The target is HsaB, the reductase subunit of a flavin-dependent monooxygenase from Mycobacteriales: MTPRATPGAAMTGPRIPHDQTGPDDAGPSTENLRRVWGNFATGVAVVTAHDGRRPIGFTCQSVVSVSLDPPLMSFCPSRTSTTWPLAREVGALCINILAARQHDLCRQFAVSGTDKFRGVDWSPTHNGAPAIMGALAHIDGHMVSEHDAGDHTIVVASISALSAADDGTPLLFFRGGLSGLAD

The starting design is a 65-residue minibinder: MTKEERLEMLYRILNASIEWFGKVAEKYKKSGNPSAQQVIFYLLAKKANEEQVARIKRWIEEVKA

In silico complex, binder last:
Amino acid sequence: MTPRATPGAAMTGPRIPHDQTGPDDAGPSTENLRRVWGNFATGVAVVTAHDGRRPIGFTCQSVVSVSLDPPLMSFCPSRTSTTWPLAREVGALCINILAARQHDLCRQFAVSGTDKFRGVDWSPTHNGAPAIMGALAHIDGHMVSEHDAGDHTIVVASISALSAADDGTPLLFFRGGLSGLAD
Amino acid sequence: MTKEERLEMLYRILNASIEWFGKVAEKYKKSGNPSAQQVIFYLLAKKANEEQVARIKRWIEEVKA
Repeated sequence: MTPRATPGAAMTGPRIPHDQTGPDDAGPSTENLRRVWGNFATGVAVVTAHDGRRPIGFTCQSVVSVSLDPPLMSFCPSRTSTTWPLAREVGALCINILAARQHDLCRQFAVSGTDKFRGVDWSPTHNGAPAIMGALAHIDGHMVSEHDAGDHTIVVASISALSAADDGTPLLFFRGGLSGLAD
Repeated sequence: MTKEERLEMLYRILNASIEWFGKVAEKYKKSGNPSAQQVIFYLLAKKANEEQVARIKRWIEEVKA
């Protein structure tokens, strides 16, 4: 058959189907998964709960609306998370959708083993979960189910109340970096 | 937090959880002929709520002791 092509210049334009002629490997390596999925821009959220002793929270970008009736959402915590098991025990949650200026807060809640709420202004929602001040939106809910999905789980939660700020712009996650809407 | 503040928070969480499932159950009963999806959702929510409520009640008793 034909000789194997030598890798050359970077390919441009869409790919249809998986092509192995460039330097990029199209296989689902961890590196490729992060690089390619990073093109699907998302908001960023902090998932919060309170267990009667302390507030609990972690940064999450995998939040999606699932159903209007019943009103459901989902998010996908890592199986290695040390924080999600604590929030799961409570069951009552708040999704804090972050505003553009909250990039430092996003990083603070992503770091394990620290006082994540140090310097954070919050008040409890009706269900006790911390509503972080300055967030673009708050979605209050209750965990319903959790499903195995490889190195993560898929959590389904009911939505019991929600609100959004009248103004502000979102914090965005795109290609592994935090950004905001263009001016 | 003081003991009183801890109890206030735990009762808030408990009452919200009970109220939430109360609304789920009310809607389920009103459906009359629920679909398979409605039955599955109800059963999952009921199980989750029972476990959560029981755990929060245990936490309340621990703080009282």

The binder lays two helices across a site made mostly of strands and loops. Helix 1 runs past target H50 to R53 and P124 to G128. Helix 2 reaches from a hydrophobic patch of target P70, L72 and V144 to target E89 and V90.

All structures and changes in binding here are predictions, not measurements. Each candidate is built from, and compared with, the best design so far, called the reference.

## Candidate 1

Mutating R to Q at position 6, L to Y at position 10 and F to I at position 41 gives a large predicted loss. In the reference, binder R6 lies near target R53, binder L10 rests against target G52, and binder F41 covers the hydrophobic patch. The candidate cannot be placed reliably on the target, and the three effects cannot be separated.

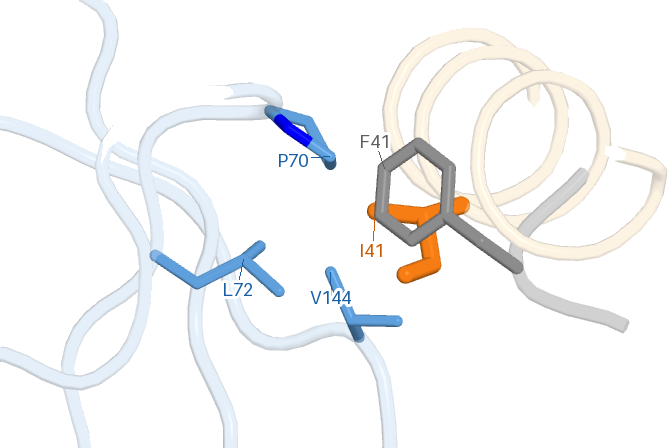
F to I at position 41, with the old side chain in gray, the new one in orange, and target P70, L72 and V144 in blue. In every panel, a dashed line is a polar contact in that particular model; the discussion ignores those that don't recur across predictions.

## Candidate 2

R to H at position 55 is expected to hurt badly. The helix 2 arginine lies against target E89 and hydrogen bonds to its backbone. Histidine is shorter and usually uncharged, so it may suit this acidic neighbor less well, though no dependable pose shows how.

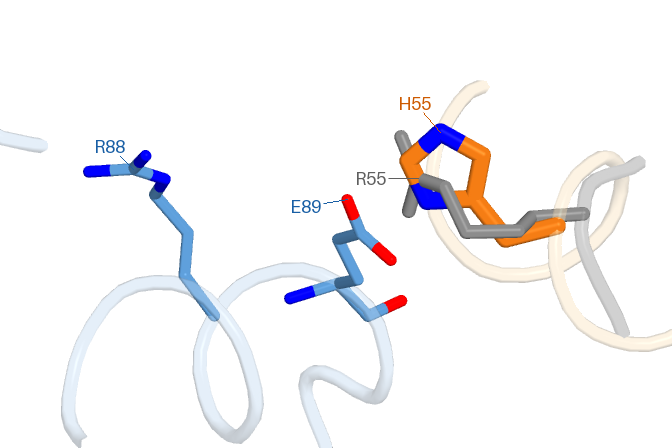
R to H at position 55, beside target R88 and E89.

## Candidate 3

E to M at position 19 comes out level in the prediction, and the reference stays. The glutamate's hydrogen bond to target H126 disappears, and methionine finds no lasting contact in its place. That bond probably contributes little, as is common where water can take over.

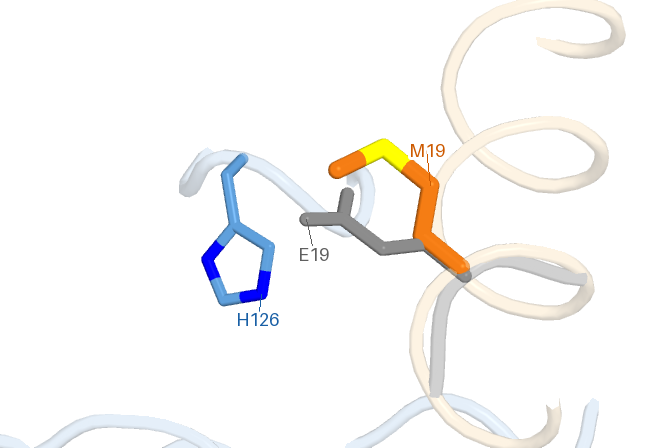
E to M at position 19, beside target H126.

## Candidate 4

On its own, R to Q at position 6 comes out far behind in the prediction. Removing a positive charge near target R53 should relieve repulsion, yet the binder's placement becomes uncertain. The starting contacts do not explain this. The mutation could by itself account for candidate 1's result.

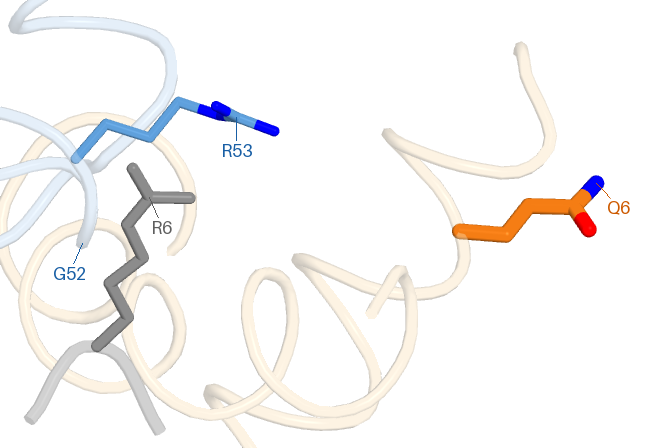
R to Q at position 6, overlaid on the reference pose near target G52 and R53.

## Candidate 5

E to V at position 50 brings a predicted gain, and this candidate becomes the reference. Neither side chain keeps a steady contact with the target, so the interface offers no explanation. Removing a negative charge from helix 2 may act indirectly.

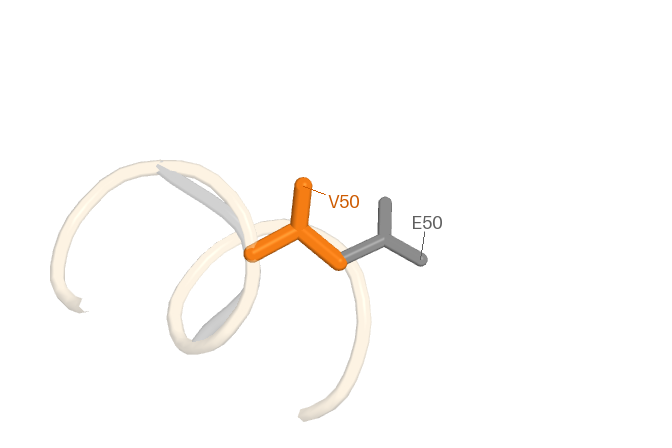
E to V at position 50, with no target residue close enough to draw.

## Candidate 6

A large predicted loss follows from I to Y at position 56. The isoleucine, on helix 2, only grazes target V90, and with tyrosine no reliable pose emerges. The bulky ring may be hard to accommodate in this version of the binder.

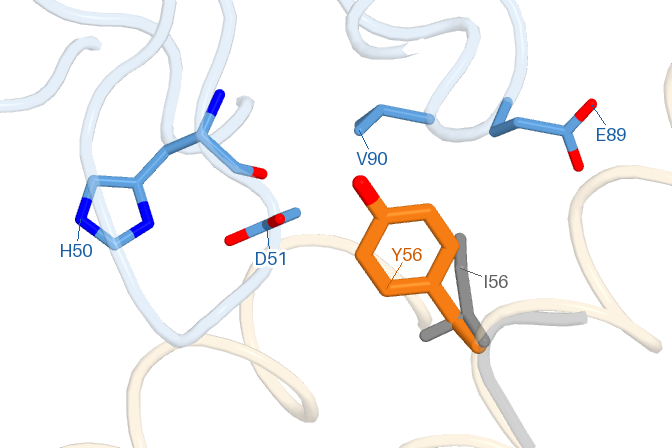
I to Y at position 56, overlaid on the reference pose near target H50, D51, E89 and V90.

## Candidate 7

Together, R to K at position 12, I to L at position 13 and E to V at position 19 are expected to hurt greatly. Binder R12 lies along the target's P124 to G128 segment and hydrogen bonds to the backbone of T125, while binder I13 makes only light contacts. The new pose is uncertain. Since position 19 tolerates methionine, losing arginine's broad hydrogen-bonding tip is a plausible cause, but valine's poor fit to helices or the leucine could also matter.

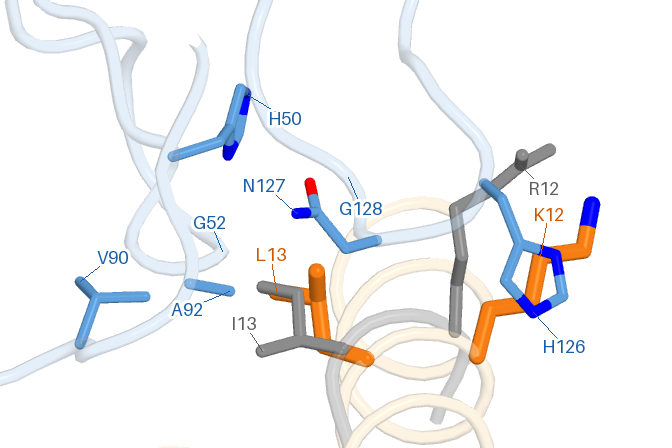
I to L at position 13 and R to K at position 12, overlaid on the reference pose near target H50, V90 and H126 to G128.

## Candidate 8

With L to N at position 44, the design falls far behind in the prediction. The leucine rests against target S145, whereas the asparagine version has no settled placement. Asparagine is polar and a weak helix former, so it may cost both packing and helix 2 stability.

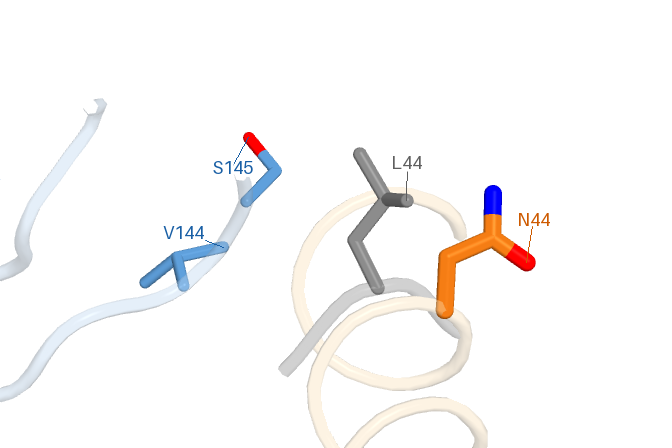
L to N at position 44, beside target V144 and S145.

## Candidate 9

Pairing R to K at position 55 with W to H at position 59 produces a large predicted loss. In this reference, binder R55 forms a salt bridge with target E89 as well as its backbone hydrogen bond, and binder W59 covers target D51, E89 and V90. The smaller replacements may loosen this end of helix 2, but the pose is unclear and neither can be singled out.

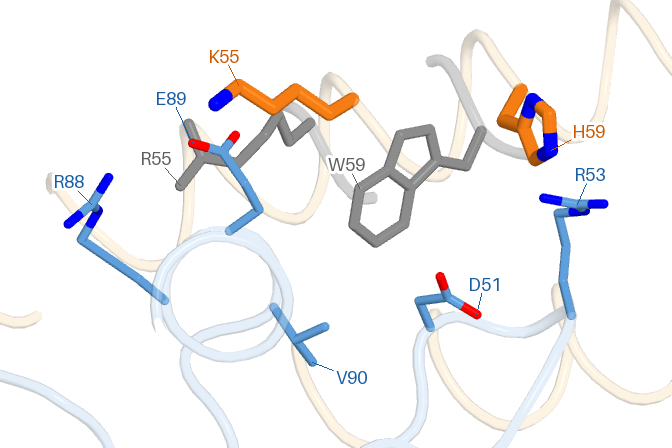
W to H at position 59 and R to K at position 55, overlaid on the reference pose near target D51, E89 and V90.

## Candidate 10

M to I at position 9, F to Y at position 41 and I to Y at position 56 come out ahead in the prediction, and all three enter the reference. Binder I9 keeps methionine's contacts with target H50 and P124 but gives up G52 and G128. Binder Y41 still covers the hydrophobic patch and adds a hydrogen bond to target S158. Binder Y56 presses against target V90 and hydrogen bonds to its backbone. Elsewhere, binder R6 meets target G52, while binder Q52 leaves target G91.

Tyrosine suits such spots because it combines a packing ring with a hydroxyl. Yet the same Y56 is a large predicted loss in candidate 6, so its effect apparently depends on one or both accompanying mutations.

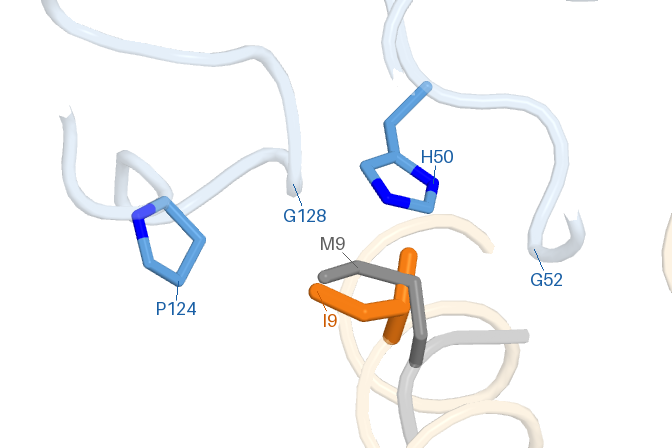
M to I at position 9, among target H50, G52, P124 and G128.

## Candidate 11

I to Q at position 9 with S to Q at position 17 is expected to hurt substantially. Binder Q17 gains packing and a hydrogen bond with target H142, which serine only brushes. However, binder Q9 loses target H50 and P124 and merely skims P70. Binder R6 leaves target G52, and binder R12 and Q52 lose their hydrogen bonds to the target backbone. Such scattered changes suggest that the whole binder shifts, at a cost the new bond does not repay.

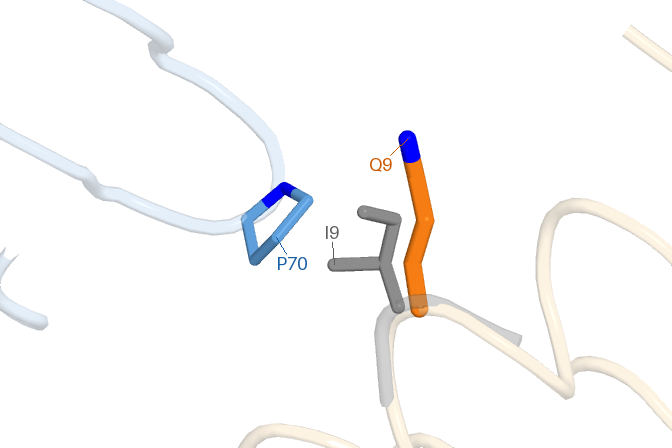
I to Q at position 9 near target P70, with the old binder overlaid on the new pose.

## Candidate 12

Changing I to N at position 9 and Y to V at position 56 leaves the design far behind in the prediction, without a trustworthy pose. Asparagine offers little nonpolar surface for target H50 and P124, and valine's side chain cannot hydrogen bond to target V90. Either mutation, or both, could be responsible.

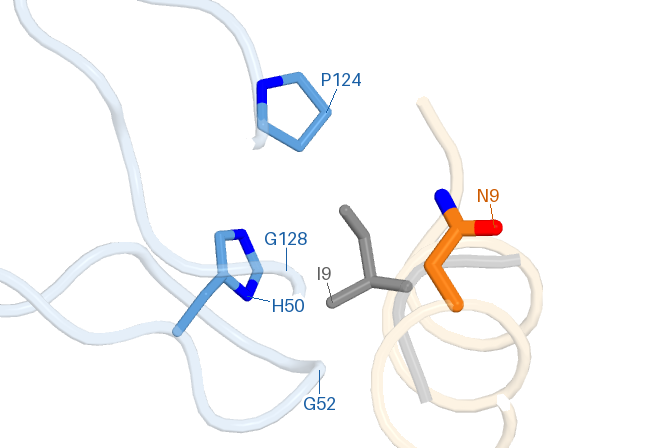
I to N at position 9, overlaid on the reference pose near target H50, G52, P124 and G128.

## Candidate 13

R to H at position 55 plus Y to I at position 56 yields a large predicted loss. Binder H55 keeps both the packing and the backbone hydrogen bond with target E89, but binder I56 loses the bond to target V90 and scarcely reaches it. Binder I9 also leaves target P124, although binder L44 and Q52 pick up target S145 and G91, respectively. Losing tyrosine may matter, but so may losing arginine's charge, given candidate 2.

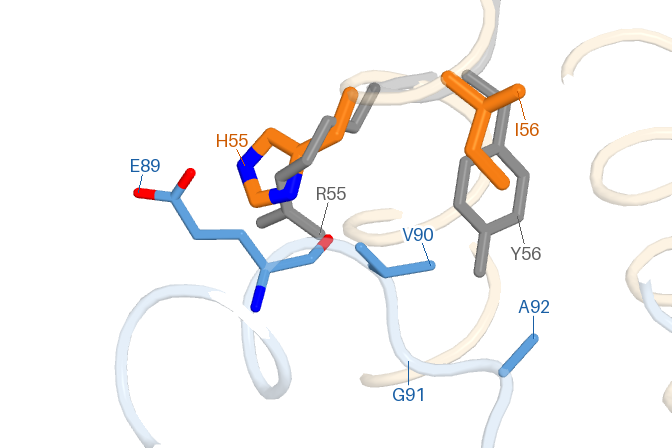
R to H at position 55 and Y to I at position 56, beside target E89 to A92.

## Candidate 14

A to V at position 45 and Q to R at position 52 are expected to help, and both are carried into the reference. Valine settles against target V144, which alanine hardly reaches. Arginine retains glutamine's hydrogen bond to the backbone of target M143 and lays its longer chain against G91 and M143. Binder I13 and L44 gain contact with target V90 and V144, respectively, while binder R12 loses target H126 and N127, and binder A48 loses target V144. Fuller packing may explain the gain, though neither mutation is tested alone.

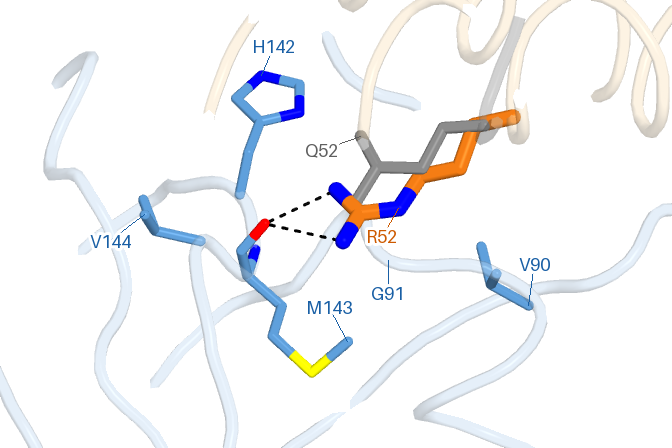
Q to R at position 52, beside target V90, G91 and H142 to V144.

## Candidate 15

R to K at position 52 ends far behind in the prediction, and the binder's position becomes uncertain. Lysine preserves the charge, so arginine's reach and shape, which serve its contacts with target G91 and M143, probably matter more here.

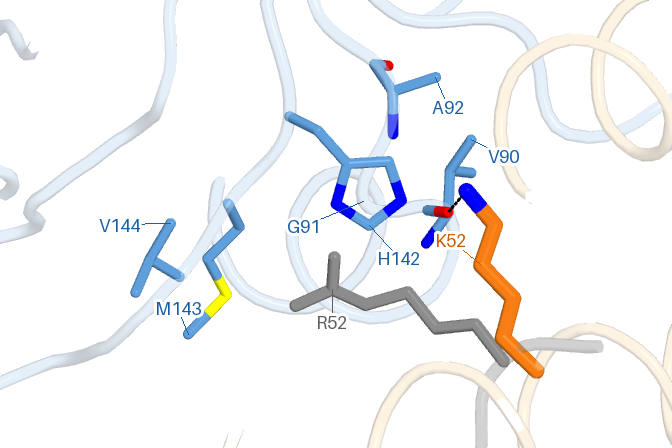
R to K at position 52, beside target V90 to A92 and H142 to V144.

## The final design

The best design overall is candidate 14: MTKEERLEILYRILNASIEWFGKVAEKYKKSGNPSAQQVIYYLLVKKANVERVARYKRWIEEVKA

It carries I9, Y41, V45, V50, R52 and Y56. In the prediction it comes out far ahead of the start, with a confidently modelled interface.

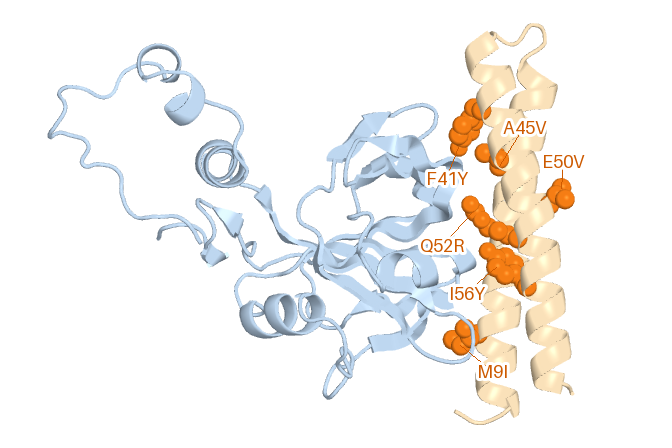
The final complex, with the target in pale blue, the binder in pale orange and side chains that differ from the start as orange spheres.

On helix 1, the predictions favor arginine at position 6, which in the final design hydrogen bonds to the backbone of target G52 despite the nearby positive charge. They also point, less directly, to a nonpolar residue at 9 against target H50 and P124, and arginine at 12 for the backbone of target T125. Binder W20 sits against target H142, V144 and S158, and binder K27 pairs with target D69, but neither is varied.

On helix 2, they favor hydrophobic side chains at 44 and 45 against target V144, alongside an aromatic ring at 41, whose hydrogen bond to target S158 does not persist in the final model. Arginines at 52 and 55 suit the backbone of target M143 and E89. Binder Y56 and W59 cover target V90, though Y56 is favored only in company with I9 and Y41. Valine is preferred to glutamate at 50, without a direct contact.

The predictions argue against shortening the interface arginines, even to lysine, putting polar amides at 9 or 44, or trading established packing for an extra hydrogen bond.